The target is dihydroneopterin aldolase from Betaproteobacteria.

Target sequence: MSTNTPHGHQTLTLQGLRFDANLGILEQEKTAPQPILVDAELNLGPQPLLPQDDDIFHVLDYRKVRRIIIDECTAEHVNLLESLIGKLAQRLLQLPGVRGVRVKIAKLEIFDDCEVAIRIEAGEW

Starting antibody Fv, numbered sequentially along each chain: VH: QITLKESGPTLVKPTQTLTLTCTFSGFSLSDGGADFSWIRQPPGKALEWLALIYYDDDKYNNPSLKSRLTVTKDTSKNQVVLTMTNMDPVDTATYYCARSESFEDLHYWGQGTLVTVSS VL: DIQMTQSPSSLSTSVGDRVTITCRASQGVQLDLAWYQQKPGKAPKLLIYEATKRYSGVASRFSGSGSGTDFTFTISSLQPEDVATYFCQQNFRFPFTFGQGTKLEIK

Structure prediction before any mutation:
């Protein structure tokens, strides 16, 4: 392909995804889902400023990213927030063209006055 | 005009393997951008989602049937294929294939094919 | 699995009446809720997606509302051609699940 096509560093971001997840070691956590908030950033590296033919096959489909996040966080109960975020980061890194990921998962109802979250960065940035 | 048509046997004996084919016209699987599902409906009962195959070949099966189901795409024949092993009379249902234009909503359906599982 | 419970299971009413069908999810599904119409002997037809959005070509008398666990499907003025079974479906989390259906008839 021609080297005349401009390229830029592209990051796909999904912020503020909120839903109930099966997470935690406490008795209440094991018997009911709890609300979490997920933020994700996917490093896609150099990309043409204009995708070829305005075609979804030439870009990462952010609806698939949302689907993966929900599936990884709800498919089965996970005891540790650290385990969940690690599994999610690994799965997102498997997506074609994804060079690195940054993920944050927050438990929203542990305390009345704050959120408890963990953040992971994996791959290239 | 996009159409889907299910084909395969209408009568299957218990323990046999069912293979159903969904043939598409009005678009090409090689063009991509579409996701496909198999759904069944036992007579007089609710619909049951069986499986989804995404445009990039990621696949998800209903966990209650996971080991019995295989879904594949054959782009050269413009087909999606469902294989379901160890058929039982409770699997008697109308089987539908469906196409999603964007994500998981079922925008186009085939007419369905009734599969009866009986001795 | 997320169970979808529809109410009522059947409904008989008159042409021109307002019809309301509810769907309750056993867990929150945000807005990932669709409504399908199925006439006897036919495949289902998508009417409403993302809880509130009418699919292309669907008459304006059909609408959906709700989020999370409680959803409502409404026909503002029932027409004879609306005799069908109506199903909700969540597509938030695998396995995607349907309600048992609501059979709608005209008196």
């Amino acid at each position: 392909m021609s080297t005349n096509t401009p390229h830029g560093h592209q990051t796909l971001t999904l912020q503020g995804l909120r839903f109930d997840a099966n997470l935690g070691i406490l008795e209440q956590e094991k018997t009911a889902p709890q609300p979490i908030l997920v933020d994700a950033e996917l490093n896609l590296g150099p990309q043409p400023l204009l995708p070829q033919d305005d075609d979804i096959f030439h870009v990462l489909d952010y609806r698939k990213v949302r689907r993966i996040i929900i599936d990884e966080c709800t498919a089965e109960h996970v005891n540790l927030l650290e385990s969940l975020i690690g599994k999610l980061a690994q799965r997102l890194l498997q997506l074609p063209g994804v060079r690195g990921v940054r993920v944050k998962i927050a438990k929203l109802e542990i305390f009345d006055d704050c959120e408890v979250a963990i953040r992971i960065e994996a791959g290239e940035w | 005009q996009i159409t889907l048509k299910e084909s395969g046997p209408t009568l299957v004996k218990p323990t046999q393997t069912l293979t159903l084919t969904c043939t598409f016209s009005g678009f090409s699987l090689s063009d991509g951008g579409a996701d496909f599902s198999w759904i069944r409906q036992p007579p007089g009962k609710a619909l049951e989602w069986l499986a989804l195959i995404y445009y990039d070949d990621d696949k998800y099966n209903n966990p209650s049937l996971k080991s019995r189901l295989t879904v594949t795409k054959d782009t050269s024949k413009n087909q999606v294929v469902l294989t379901m092993t160890n058929m039982d009379p409770v699997d008697t249902a109308t089987y539908y294939c469906a196409r999603s234009e964007s994500f998981e909503d079922l925008h186009y359906w085939g007419q369905g094919t009734l599969v009866t599982v009986s001795s | 699995d997320i169970q979808m419970t529809q109410s009522p299971s059947s409904l008989s009413t008159s042409v021109g009446d307002r019809v309301t069908i509810t769907c309750r999810a056993s867990q929150g599904v945000q807005l990932d809720l669709a409504w399908y119409q199925q006439k006897p002997g036919k495949a289902p037809k998508l009417l409403i997606y993302e809880a509130t959005k009418r699919y292309s070509g669907v008459a304006s008398r059909f609408s959906g509302s709700g989020s999370g666990t409680d959803f409502t499907f409404t026909i503002s003025s029932l027409q004879p051609e609306d005799v069908a079974t109506y199903f909700c479906q969540q597509n938030f989390r695998f396995p995607f699940t349907f309600g048992q259906g609501t059979k709608l008839e005209i008196k």

All structures, and all judgments of a mutation's effect on binding, are computed rather than measured.

The first variant carries light L31→N, which is computed to be neutral. Neither leucine nor asparagine at this CDR-L1 position keeps a steady contact with the target, which may explain the tolerance, although light F94 loses its contact with target D71. The starting sequence remains the working design.

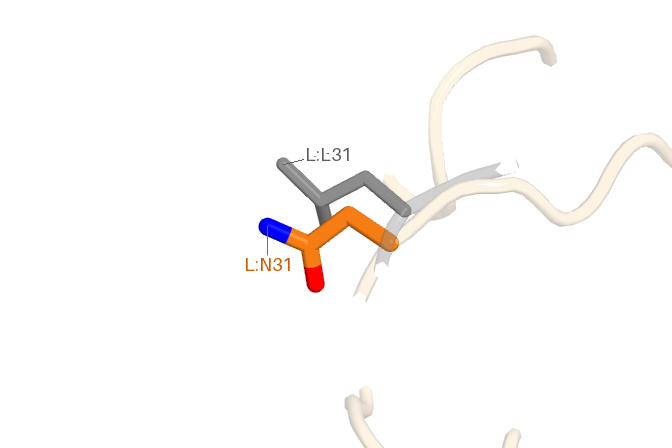
Light L31→N, with the old side chain gray and the new one orange; target residues, blue in other close-ups, are too distant to appear. Only one of the repeated predictions is pictured each time, with dashes for its possible hydrogen bonds; the text follows the consensus of the predictions, so the two can differ.

Heavy E104→W, in CDR-H3, is computed to be strongly unfavorable. The glutamate forms a salt bridge with target R67, whereas the tryptophan variant cannot be placed reliably on the target. Lost charge pairing, added bulk or both could be responsible, and the glutamate stays.

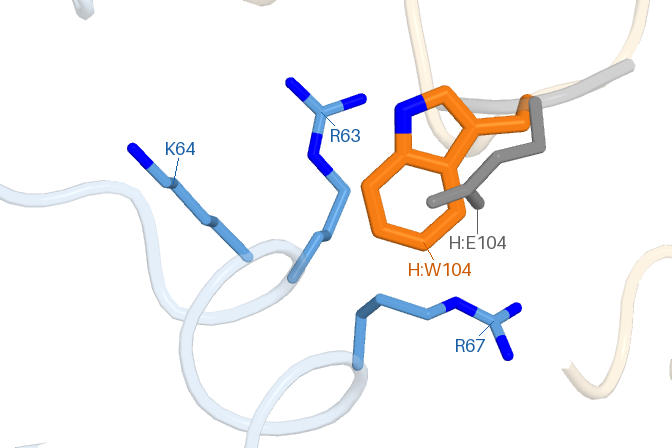
Heavy E104→W, with target R63, K64 and R67.

The next variant combines heavy D58→Y in CDR-H2 with heavy E104→D and is computed to be highly unfavorable. Originally, heavy D58 forms salt bridges with target K64 and R91, and heavy E104 with target R67; afterward, no dependable binding arrangement emerges. Tyrosine removes a charge, while aspartate keeps one but shortens its reach. Their effects cannot be separated here, and both are dropped.

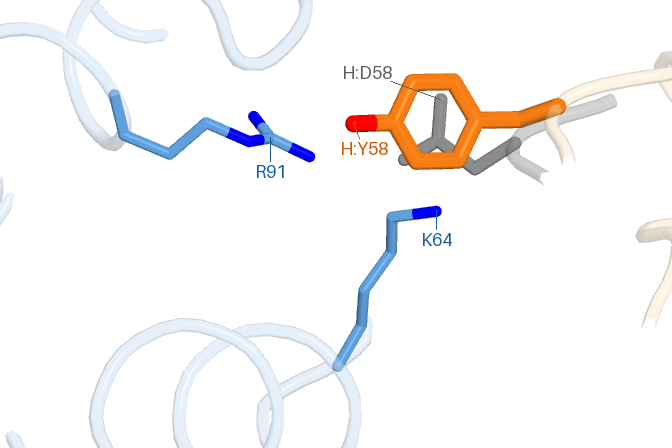
Heavy D58→Y, laid onto the earlier design's pose, with target K64 and R91.

Heavy S102→Q, in CDR-H3, is computed to make little difference. The serine only grazes target R63, while the glutamine rests against it and adds a hydrogen bond through its own backbone. Meanwhile, heavy D56 loses its packing with target K64, so gain and loss may cancel. The working design keeps serine.

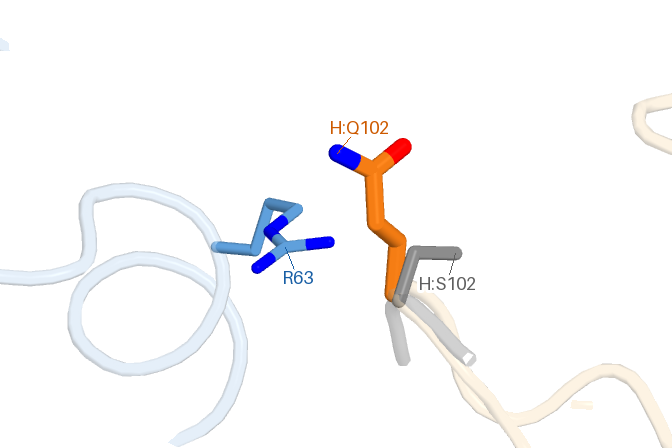
Heavy S102→Q beside target R63.

In CDR-L3, light R93→I is computed to be favorable. The arginine lies against target T74 and hydrogen-bonds to its backbone; isoleucine keeps only the packing. Elsewhere, heavy Y60 gains packing with target D71 and a hydrogen bond to target R91, while heavy Y55 and D56 lose their packing with target F57 and K64, respectively. A compact nonpolar side chain may suit the threonine's methyl group, and shedding a positive charge may help near so basic a surface. Light I93 enters the working design.

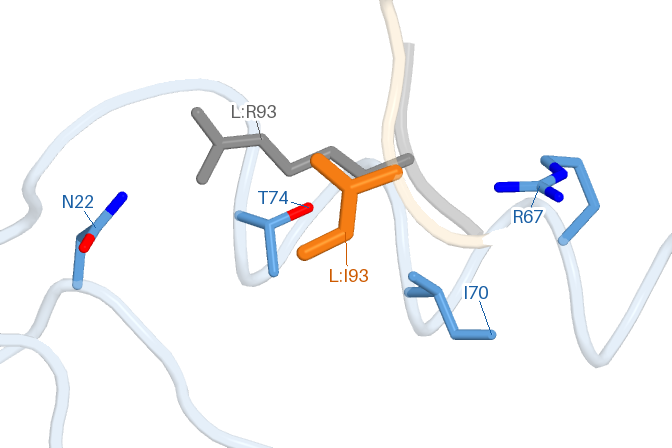
Light R93→I, with target N22, R67, I70 and T74.

Together, heavy E104→Q and light F96→H, the latter in CDR-L3, are computed to be strongly unfavorable. Both original residues engage target R67, the glutamate by a salt bridge and the phenylalanine by packing. Their replacements merely brush it, and the antibody shifts. Heavy D56 and D58 lose their salt bridges to target K64, which pairs with heavy D35 instead. Glutamine has roughly the shape of glutamate without its charge, suggesting that charge matters, but the histidine may share the blame. Neither is kept.

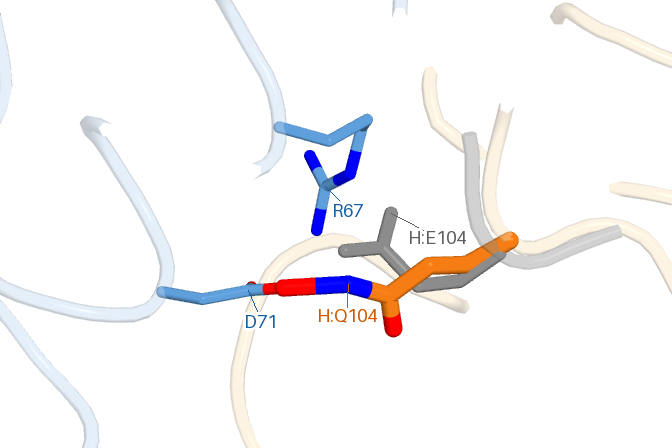
Heavy E104→Q, with the old binder laid onto the new pose, near target R67 and D71.

Pairing heavy E104→Y with light Q27→R in CDR-L1 is computed to be unfavorable by a wide margin. Tyrosine leaves only a glancing contact with target R67 in place of the salt bridge, and the new arginine loses the glutamine's faint contacts with target D20 and P33. The antibody again shifts, breaking the bridges from heavy D56 and D58 to target K64 and bringing heavy D58 near the like charge of target E72. This disrupted charge pairing plausibly explains the result, and the working design is unchanged.

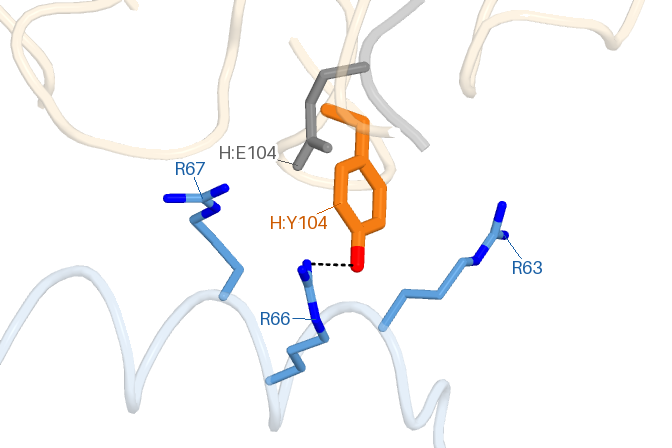
Heavy E104→Y, with target R63, R66 and R67.

Heavy D58→T, made alone, is computed to be highly unfavorable. In the working design the aspartate pairs with target K64; with threonine, the antibody's position becomes uncertain. Because threonine is small and polar, the missing negative charge is a likelier cause than crowding. Aspartate is retained.

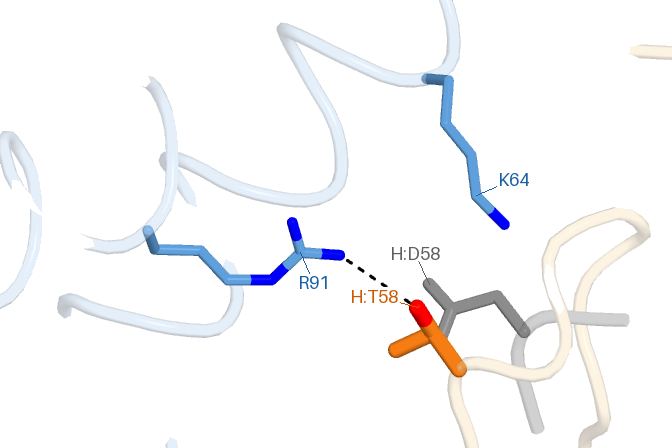
Heavy D58→T, with target K64 and R91.

A variant with heavy Y54→R in CDR-H2 and light F96→P is computed to be strongly unfavorable. The original aromatic rings lie against target K64 and R67, respectively, and no trustworthy complex is predicted without them. Arginine could be repelled by these basic residues, while proline removes a broad packing surface and may distort its loop. Both mutations are discarded.

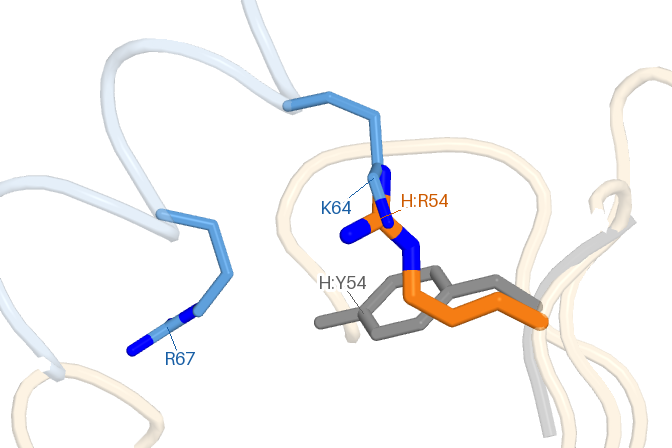
Heavy Y54→R, laid onto the earlier design's pose, with target K64 and R67.

The adjacent CDR-H1 mutations heavy G33→R and heavy A34→L are computed to be favorable. Glycine scarcely reaches target F57, whereas arginine lies against it and hydrogen-bonds to the backbone of target V59. Heavy position 34 has no steady target contact before or after, and heavy Y60 loses its hydrogen bond to target R91. The arginine's long chain and polar tip offer a plausible explanation, but leucine could help by shaping the loop, and neither is tested alone. Both join light I93 in the working design.

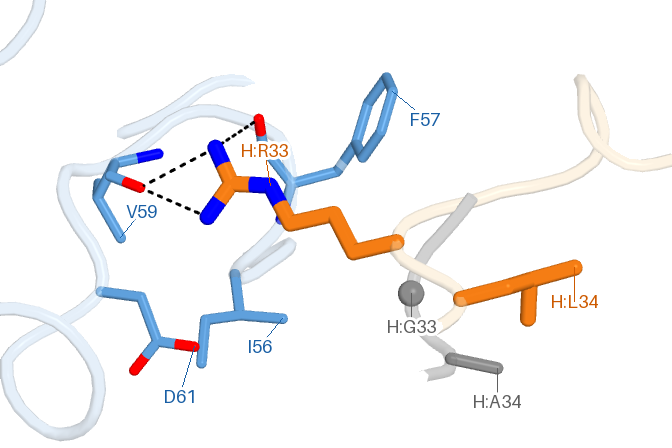
Heavy G33→R and A34→L, with target I56, F57, V59 and D61.

Combining heavy Y54→R with heavy D58→N is computed to be very unfavorable. Both original side chains pack against target K64, and the aspartate forms salt bridges with target K64 and R91. The variant has no reliable placement, so its contacts are unknown. Adding a positive charge and removing a negative one probably suits this basic patch poorly, and the pair is not adopted.

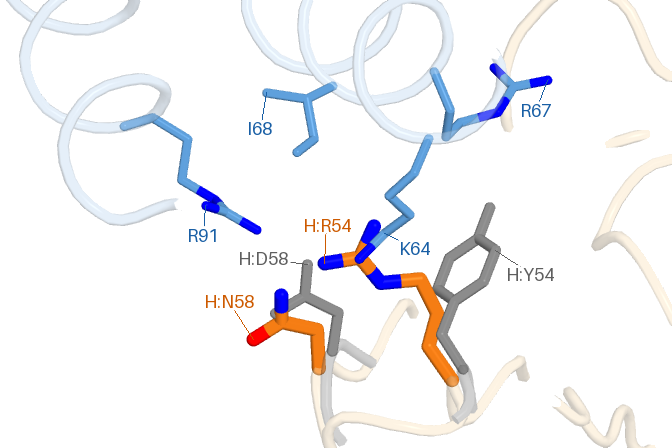
Heavy Y54→R and D58→N, laid onto the earlier design's pose, with target K64, R67, I68 and R91.

Light F92→E, in CDR-L3, is computed to be unfavorable. The phenylalanine nestles against target F19, R66 and I70. Glutamate loses this packing, although the hydrogen bond from its backbone to target R67 survives. Light Q30 also loses its hydrogen bond to the backbone of target R18, while heavy R33 gains one to that of target I56. Despite the nearby arginines, this spot appears to prefer a nonpolar ring to an acid, and phenylalanine stays.

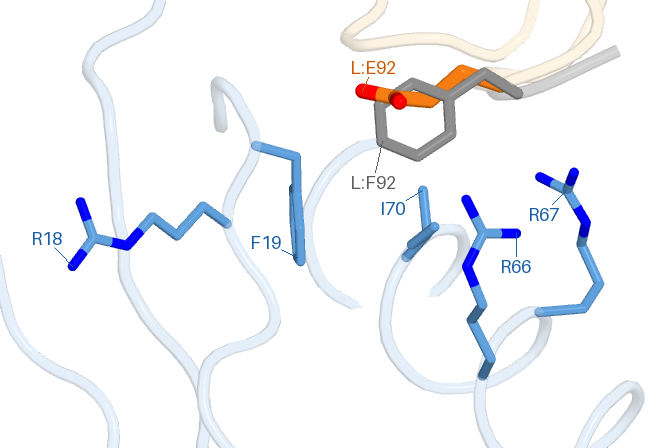
Light F92→E, with target R18, F19, R66, R67 and I70.

In CDR-H2, heavy D56→W is computed to be strongly unfavorable. The aspartate forms a salt bridge with target K64, and the variant cannot be positioned with confidence. A bulky, neutral indole cannot replace that charge pairing and may also crowd its neighbors. The working design keeps aspartate.

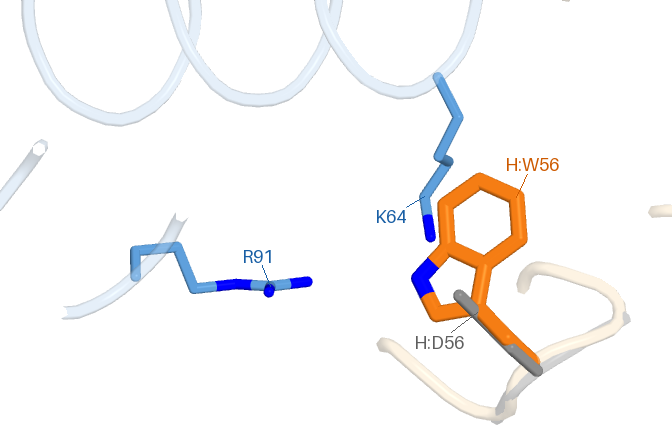
Heavy D56→W, laid onto the earlier design's pose, with target K64 and R91.

Heavy D56→T, together with light F94→Y in CDR-L3, is computed to be highly unfavorable. Beforehand, the aspartate pairs with target K64 and the phenylalanine rests against target R67 and D71; afterward, the binding arrangement is uncertain. Loss of the acid would fit the tryptophan result, though the added tyrosine hydroxyl may also interfere. Neither mutation is carried forward.

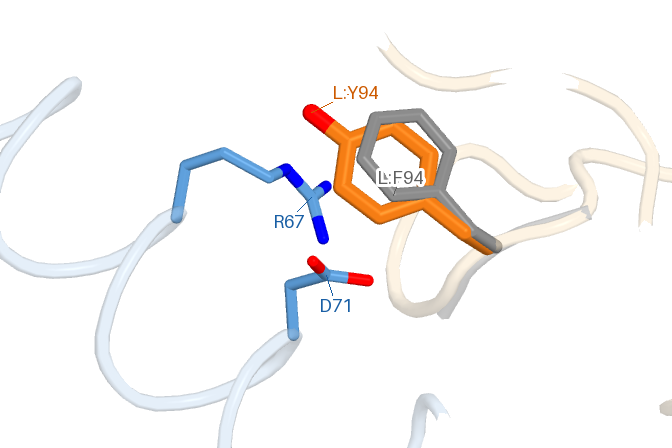
Light F94→Y, laid onto the earlier design's pose, with target R67 and D71.

The combination of heavy D56→E and heavy F103→I, the latter in CDR-H3, is computed to be strongly unfavorable. In the working design, heavy D56 pairs with target K64 while heavy F103 lies across target R63, K64 and R67. The variant yields no dependable complex, even though charge and nonpolar character are conserved. The acid's length, the ring's flat shape or both may matter, and the original residues remain.

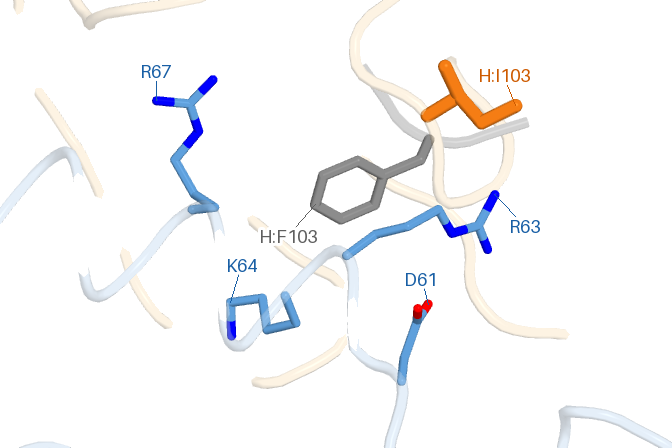
Heavy F103→I, laid onto the earlier design's pose, with target D61, R63, K64 and R67.

Heavy Y54→W is computed to be unfavorable. Tyrosine packs against target K64, and tryptophan extends that contact to target R63 and R67. Heavy R33 also gains packing with target I56 and a hydrogen bond to its backbone. These added contacts do not explain the poorer result, and tyrosine is kept.

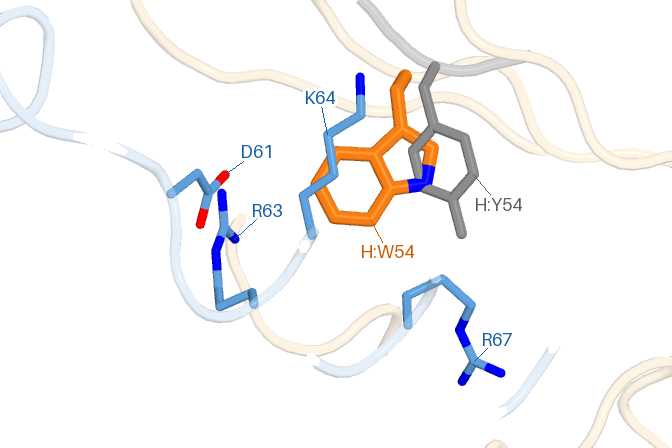
Heavy Y54→W, with target D61, R63, K64 and R67.

The best design overall carries light R93→I, heavy G33→R and heavy A34→L. It is computed to be far more favorable than the start, and its interface is predicted with moderate confidence.

Final sequence: VH: QITLKESGPTLVKPTQTLTLTCTFSGFSLSDGRLDFSWIRQPPGKALEWLALIYYDDDKYNNPSLKSRLTVTKDTSKNQVVLTMTNMDPVDTATYYCARSESFEDLHYWGQGTLVTVSS VL: DIQMTQSPSSLSTSVGDRVTITCRASQGVQLDLAWYQQKPGKAPKLLIYEATKRYSGVASRFSGSGSGTDFTFTISSLQPEDVATYFCQQNFIFPFTFGQGTKLEIK

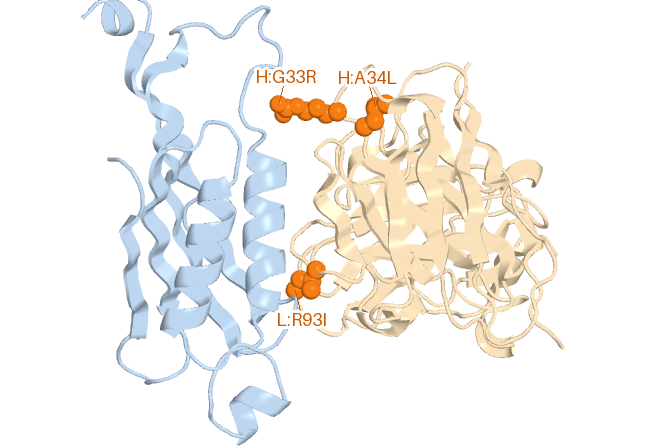
The final complex, with the target pale blue, the binder pale orange and the side chains that differ from the start as orange spheres.

Against this target, the predictions favor a binder that meets basic side chains with well-placed acids: heavy D56 at target K64, heavy D58 at target K64 and R91, and heavy E104 at target R67. Every variant that alters one of these acids is computed to be strongly unfavorable, including those that conserve charge, although these also carry a second mutation. Light D32 pairs with target R66 as well, but is untested.

Aromatic rings surround these salt bridges. Single mutations support phenylalanine over glutamate at light 92, against target F19, R66 and I70, and tyrosine over tryptophan at heavy 54, against target K64. Heavy F103 and light F94 and F96 all lie against target R67 and seem worth keeping, though they are changed only alongside other residues.

The predicted gains come outside this charged core, from nonpolar isoleucine at light 93 beside target T74, and from arginine at heavy 33, reaching target F57 and V59, together with leucine at heavy 34. The predictions argue against removing the central acids, placing positive charge beside target K64, trading aromatic packing for an extra acid, or assuming that a larger side chain with more contacts must be better.